# Editing a minibinder against staphylococcal complement inhibitor

The target was staphylococcal complement inhibitor, a protein that helps Staphylococcus aureus evade the complement system. The site was a mostly helical surface where positively charged side chains lay among aromatic and aliphatic ones.

Target sequence: STSLPTSNEYQNEKLANELKSLLDELNVNELATGSLNTYYKRTIKISGQKAMYALKSKDFKKMSEAKYQLQKIYNEIDEALKSKY

Starting minibinder, 93 residues: SLSKKDKKKIEKEIKKFKKDIEKMMNELVKEYKKNGSIKKKLDKIDEKVLKRQDKSHETIMKIAGYSDEGWDFFQQMYSLIDDFDKLGKFLNN

Folding the sequences together gives this model.
């Protein structure tokens, strides 16, 4: 017989995919810090490492927190680059 | 799950990391008291933080890898880094 995924299983897979999408942008965003001060480089590095751990765990709480933190530093980098003009 | 020996190694590393981060926070305070600004030294101290977090990451990856204990360590490391960042923002008007 077939079974449908639970709501939690569906939400967990959706979050994992969103986190994967953010991690696909990690290299580009890390390179973007090259013209910024060291704060941005070290912050994106640890946030990316945490996101990789969270994704491997497939734990909803860990992935949710890691997604927030990674998106936050991406936004900070974008704002910092805009303020240079 | 990690052995008790390996768990103790992780606990020791986080305690050492905390002590080293607190030392770097004290460097910010000392610079601010001396010069009224951390702007001239902030980037150099940030480089020390980067090197210290890389060292702890390498140590924990060798012991714990992608385990729950590794995750718990990175949570504590992130919390301490956040404390450092809040202090830096406060002092760097």
């Amino acid at each position: 017989s077939t079974s449908l995924p639970t709501s939690n299983e569906y939400q967990n897979e959706k979050l994992a995919n969103e986190l994967k999408s953010l991690l696909d942008e990690l290299n580009v965003n890390e390179l973007a810090t090259g013209s910024l001060n060291t704060y941005y480089k070290r912050t994106i590095k640890i946030s990316g490492q945490k996101a990789m751990y969270a994704l491997k765990s497939k734990d909803f709480k860990k992935m949710s927190e890691a997604k927030y933190q990674l998106q936050k530093i991406y936004n900070e980098i974008d704002e910092a680059l805009k303020s240079k003009y | 799950s990690l052995s008790k020996k390996d768990k103790k190694k992780i606990e020791k590393e986080i305690k050492k990391f905390k002590k080293d981060i607190e030392k770097m926070m004290n460097e910010l305070v000392k610079e601010y008291k001396k010069n009224g600004s951390i702007k001239k030294k902030l980037d150099k101290i940030d480089e020390k933080v980067l090197k210290r977090q890389d060292k702890s990451h390498e140590t924990i990856m060798k012991i714990a890898g992608y385990s729950d204990e590794g995750w718990d360590f990175f949570q504590q490391m992130y919390s301490l880094i956040d404390d450092f960042d809040k202090l830096g923002k406060f002092l760097n008007n």

The site ran from target Thr38 and Arg42, past Ile46 and Gln49, to Tyr53 and Lys62. The binder faced it with its second and third helices and their connecting loop. All structures and binding outcomes here were computed, not measured. A script chose the edits and built each mutant from the incumbent, the best design so far. Residues below belong to the binder unless marked as the target's.

## Asparagine in place of Asp43, tyrosine in place of Trp71 and Phe84

This mutant's predicted effect was strongly unfavorable for binding. Asp43 had hydrogen-bonded to target Thr38, Phe84 had touched target Arg42, and Trp71 had rested against target Lys50, Tyr53, Ala54 and Lys62. The mutant could not be placed reliably, leaving the responsible edit unknown. The starting design stayed.

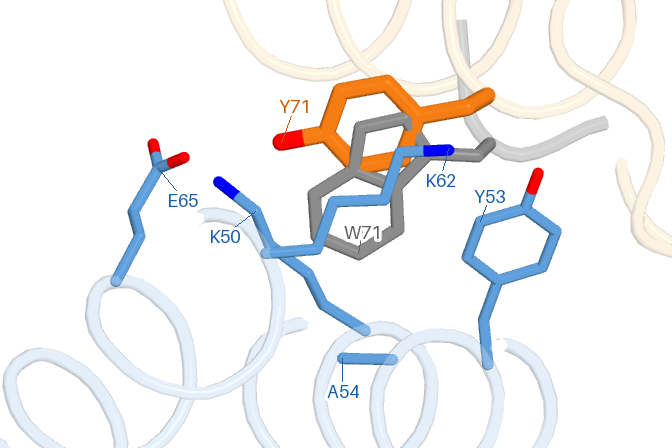
Tyrosine (orange) in place of Trp71 (gray), with target Lys50, Tyr53, Ala54, Lys62 and Glu65 in blue. Only one of the repeated predictions is pictured each time, with dashes for its possible hydrogen bonds; some don't hold up in repeat predictions, and the text doesn't count them.

## Alanine in place of Lys48 and Ser56, glutamine in place of Phe74

Against the target, this form was predicted to outperform the incumbent, and replaced it. Positions 48 and 56 made no stable contact before or after, and position 74 lost its packing against target Tyr53. Elsewhere, Tyr78 gained a hydrogen bond to target Gln49 and Ile81 met target Ile46, while hydrogen bonds from Glu47 and Gln75 disappeared. The benefit may have been indirect.

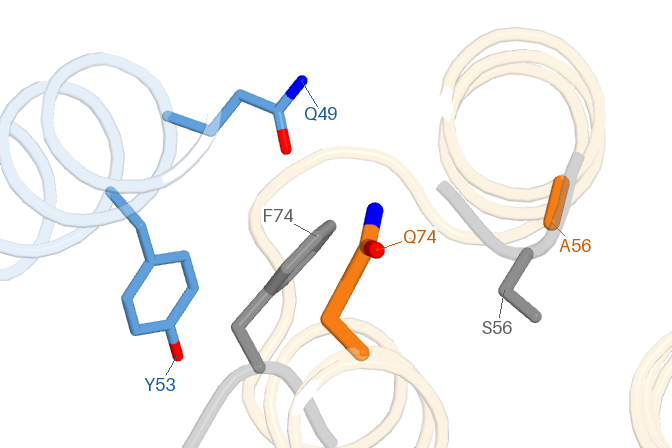
Glutamine in place of Phe74 and alanine in place of Ser56, with target Gln49 and Tyr53.

## Asparagine in place of Asp46, threonine in place of Asp72, alanine in place of Gly88

With these edits, predicted binding fell, and none was kept. Neutral Asn46 traded a salt bridge to target Arg42 for a hydrogen bond and added packing against target Tyr39. Positions 72 and 88 had no lasting contacts either way. Losing the charge pair was a possible cost, but this mutant did not isolate it.

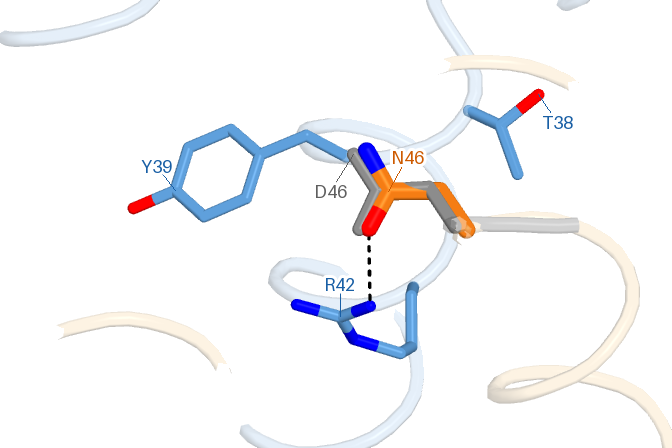
Asparagine in place of Asp46, with target Thr38, Tyr39 and Arg42.

## Lysine in place of Glu11, valine in place of Ile14, glutamate in place of Asp54

The computed effect was unfavorable for binding, and the incumbent stayed. The longer Glu54 kept the salt bridge to target Lys45 and added packing there, but Asp43 and His57 lost hydrogen bonds to the target's Thr38 backbone and Gln49, respectively. The first-helix edits lay outside the interface and might have affected the fold.

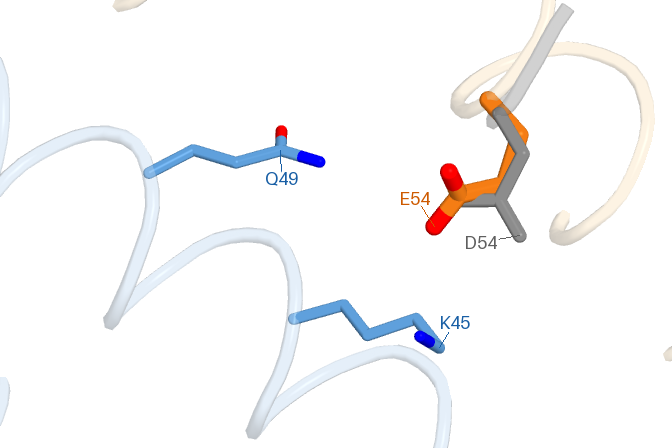
Glutamate in place of Asp54, with target Lys45 and Gln49.

## Valine in place of Ile81

The valine form performed worse than the incumbent in the predictions and was dropped. Both side chains touched target Ile46, but valine, a carbon smaller, probably filled that hydrophobic space less well. Gln53 also lost contact with target Arg42, and Tyr66 with target Met52.

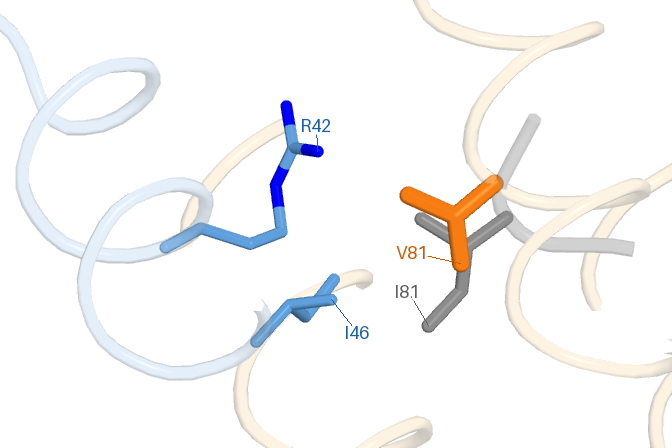
Valine in place of Ile81, with target Arg42 and Ile46.

## Asparagine in place of Asp46, isoleucine in place of Met77, alanine in place of Gly88

With these edits, modelled binding rose, and all three were carried forward. Asn46 again reached target Tyr39 and hydrogen-bonded to target Arg42, so the salt bridge was dispensable here. Unlike the earlier Asn46 mutant, this one carried Ile77 and retained Asp72. Neither held a stable target contact, so direct contacts did not explain the reversal; altered packing within the binder was one possibility.

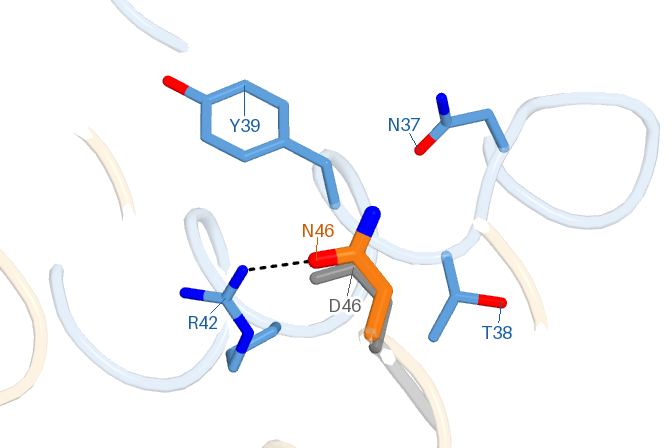
Asparagine in place of Asp46, with target Asn37, Thr38, Tyr39 and Arg42.

## Aspartate in place of Leu50, phenylalanine in place of Tyr66, arginine in place of Phe84

The predicted effect was highly unfavorable for binding, and the mutant was discarded. Asp50 formed a salt bridge with target Arg42 but gave up leucine's packing against target Thr38 and Lys41. Arg84 brought a probably repulsive positive charge near that same arginine. Phe66 exchanged target Met52 for target Ser57, and Asp43 stopped hydrogen-bonding to target Thr38.

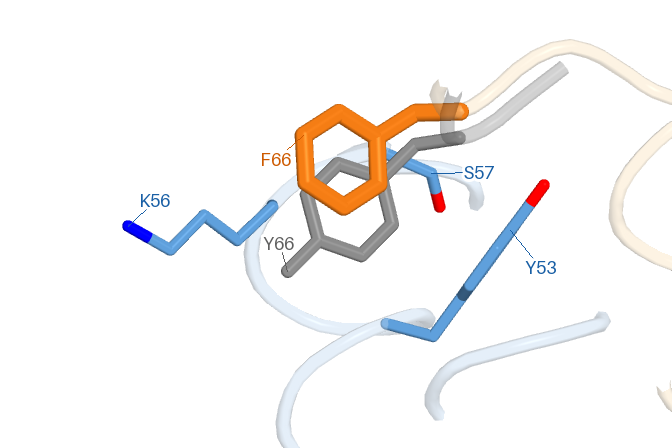
Phenylalanine in place of Tyr66, with target Tyr53, Lys56 and Ser57 and the old binder overlaid on the new pose.

## Aspartate in place of Asn46, phenylalanine in place of His57 and Trp71

This form was predicted to perform far worse than the incumbent, which stayed. Asp46 restored the salt bridge to target Arg42 but left target Tyr39. Phe57 could not make histidine's hydrogen bond to target Gln49, and Tyr78 lost its own bond there. The smaller Phe71 no longer reached target Lys50. Together, these losses plausibly outweighed the recovered charge pair.

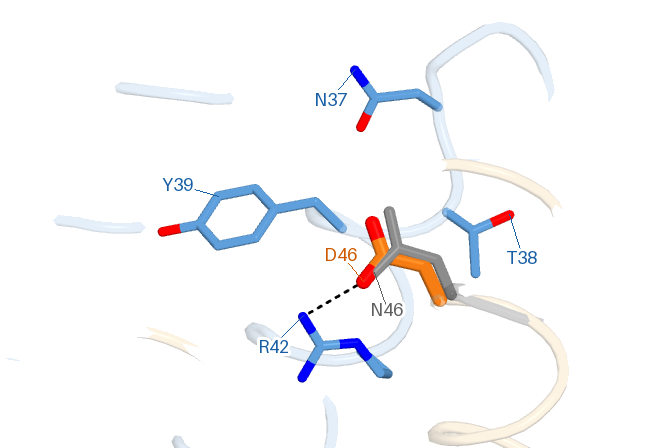
Aspartate in place of Asn46, with target Asn37, Thr38, Tyr39 and Arg42.

## Tryptophan in place of Tyr66

With tryptophan in the loop, predicted binding stayed about level, and Tyr66 was retained. The larger ring kept target Met52, Tyr53 and Lys56 and added target Gln49. Losses elsewhere, including the His57 hydrogen bond to that glutamine, may have offset the extra packing.

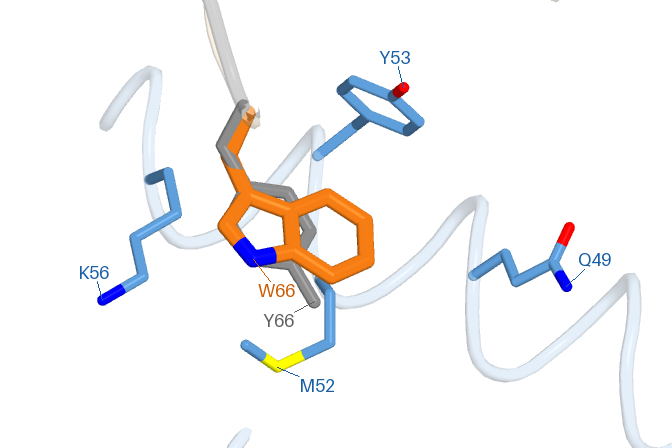
Tryptophan in place of Tyr66, with target Gln49, Met52, Tyr53 and Lys56.

## Serine in place of Lys44, isoleucine in place of Thr59, asparagine in place of Gln74

The modelled effect was unfavorable for binding, so the edits were dropped. In the incumbent, Gln74 by now both hydrogen-bonded to target Tyr53 and lay against it; the shorter Asn74 only grazed it. Reach probably mattered, although the other edits, both without stable target contacts, could have contributed.

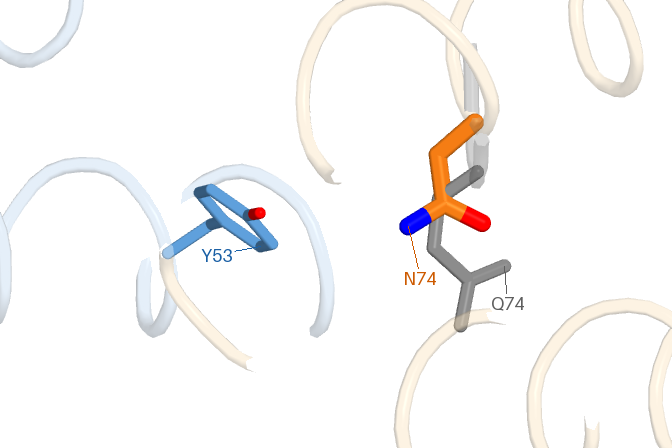
Asparagine in place of Gln74, with target Tyr53.

## Valine in place of Gly65, tryptophan in place of Tyr66, tyrosine in place of Trp71

In the predictions, this form fared far worse than the incumbent and was rejected. The Gly65 backbone had hydrogen-bonded to target Tyr53, which both aromatic residues also touched. No dependable pose emerged for the mutant. Since Trp66 alone had been tolerated, suspicion fell on valine constraining the loop or on the loss of Trp71.

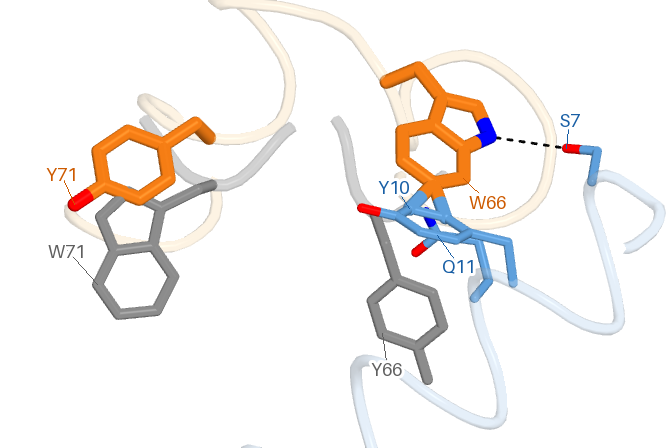
Tryptophan in place of Tyr66 and tyrosine in place of Trp71, with target Ser7, Tyr10 and Gln11 and the old binder overlaid on the new pose.

## Tyrosine in place of Asn46

With this single edit, computed binding fell sharply, and Asn46 stayed. Tyrosine lay against target Thr38, Tyr39 and Arg42 but lacked the hydrogen bond to the arginine. Asparagine and aspartate had both made polar contact there, suggesting a need for a compact hydrogen-bond acceptor.

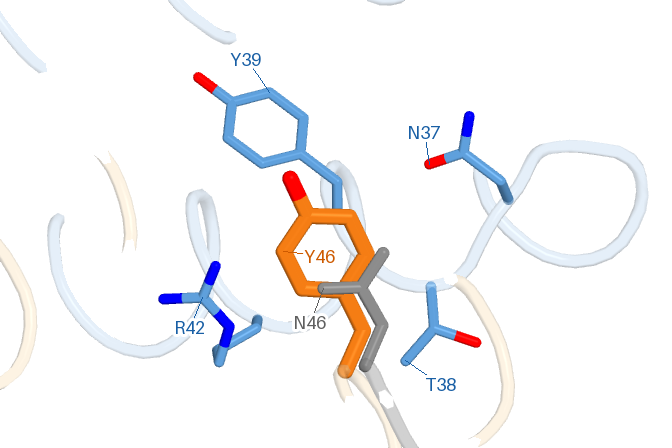
Tyrosine in place of Asn46, with target Asn37, Thr38, Tyr39 and Arg42.

## Tyrosine in place of Asp43, valine in place of Gln53, glutamine in place of Trp71

The expected effect was very unfavorable for binding, and the incumbent held. Tyr43 touched target Thr38 without aspartate's hydrogen bonds. Val53 lost the bond to target Gln49 and scarcely reached target Ile46. Gln71 kept target Tyr53 but lost target Lys50 and Lys62. With losses all along the site, no single edit could be blamed.

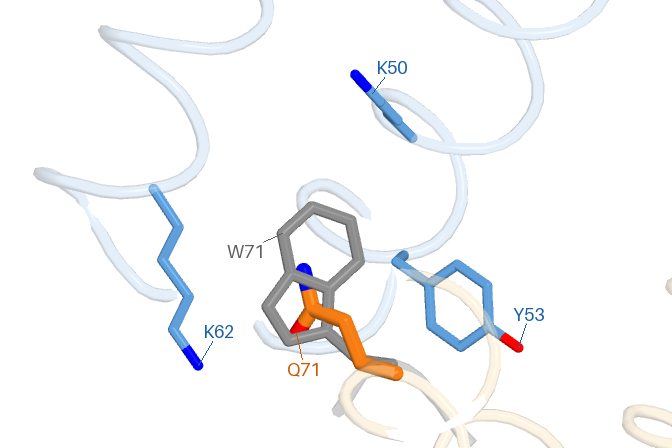
Glutamine in place of Trp71, with target Lys50, Tyr53 and Lys62.

## Lysine in place of Ala48

Against the target, the lysine form was predicted to do better, and it became the incumbent. The edit restored the starting residue, suggesting that Ala48 had not driven the earlier gain. Neither side chain made a stable target contact, so the contacts left this result unexplained.

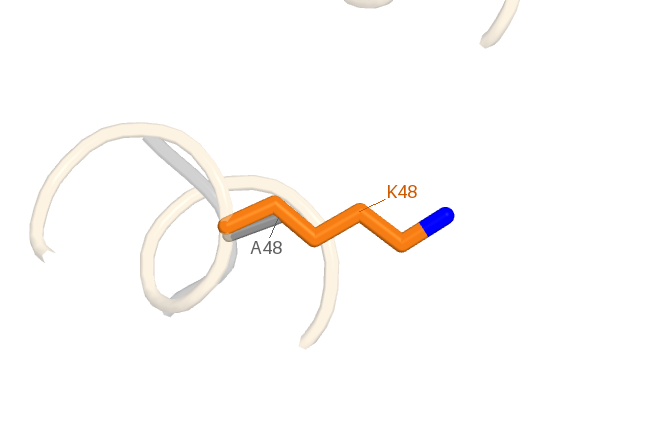
Lysine in place of Ala48, with no target residue close enough to draw.

## Threonine in place of Asp72

With threonine here, modelled binding stayed roughly level, and Asp72 was kept. Neither residue engaged the target consistently. This hinted that Ile77, more than position 72, had separated the two mutants that introduced Asn46.

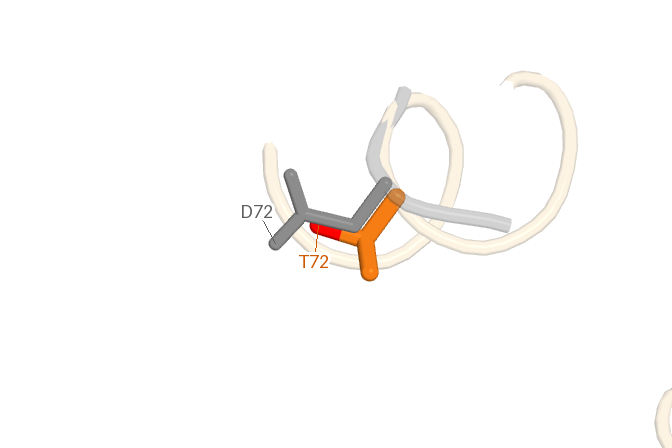
Threonine in place of Asp72, with no target residue near enough to show.

## Aspartate in place of Val49, glutamine in place of Leu50, lysine in place of Phe84

The predicted effect was strongly unfavorable for binding, and nothing was carried forward. Val49 and Leu50 had rested against target Arg42, with Phe84 just brushing it. Polar replacements may have removed a hydrophobic support for the arginine's long side chain, but the mutant's pose was too uncertain to confirm this.

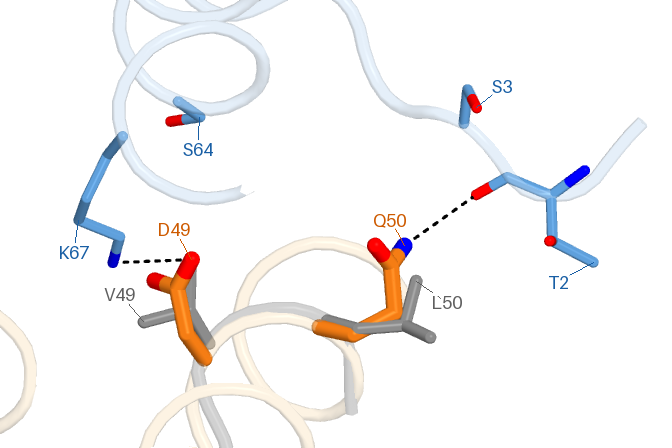
Glutamine in place of Leu50 and aspartate in place of Val49, with target Thr2, Ser3, Ser64 and Lys67 and the old binder overlaid on the new pose.

## Tyrosine in place of Gln53, alanine in place of Ile60, histidine in place of Gln74

This form was predicted to perform on a par with the incumbent, which remained. His74 packed more widely, against target Ile46, Gln49, Lys50 and Tyr53, but lost glutamine's hydrogen bond. The binder's new Tyr53 kept target Ile46 without bonding to target Gln49, and Ala60 gave up a marginal contact. Gains and losses apparently balanced.

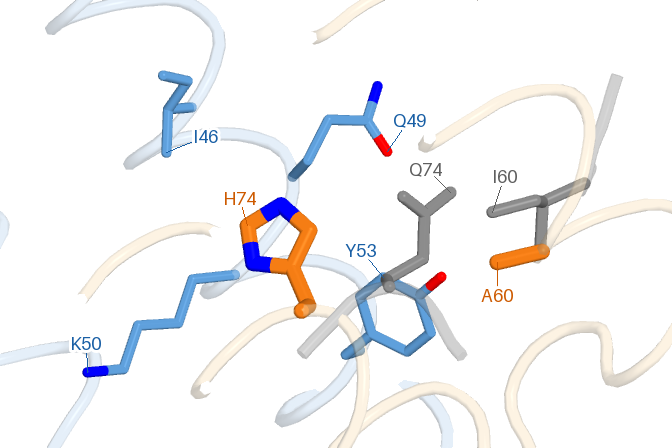
Histidine in place of Gln74 and alanine in place of Ile60, with target Ile46, Gln49, Lys50 and Tyr53.

## The final design

The best design was the mutant that restored Lys48: SLSKKDKKKIEKEIKKFKKDIEKMMNELVKEYKKNGSIKKKLDKINEKVLKRQDKAHETIMKIAGYSDEGWDFQQQIYSLIDDFDKLAKFLNN

It carried asparagine in place of Asp46, alanine in place of Ser56 and Gly88, glutamine in place of Phe74, and isoleucine in place of Met77. Its predicted binding was far better than the starting design's, with moderate confidence in the modelled interface.

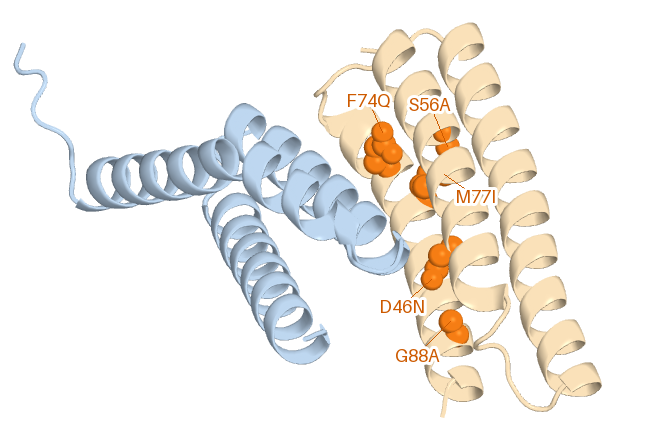
The final complex, with the target pale blue, the binder pale orange and side chains that differ from the start as orange spheres.

## What the predictions favored

Around target Thr38 and Arg42, the predictions favored compact polar partners, Asp43 and Asn46, beside hydrophobic Val49 and Leu50. Asp85, never edited, supplied a salt bridge. At the center, they favored isoleucine over valine at position 81 against target Ile46, while Gln53, His57 and Tyr78 hydrogen-bonded to target Gln49. Around target Tyr53, they favored Gly65, tyrosine or tryptophan at 66, the broad ring of Trp71, and the reach of glutamine or histidine at 74.

The clearest edit to avoid was tyrosine at 46. Replacing Trp71, making position 50 polar, or putting positive charge at 84 also accompanied large predicted losses every time, though always alongside other edits. Despite the site's positive charge, adding a salt bridge did not rescue mutants that gave up close packing and hydrogen bonds.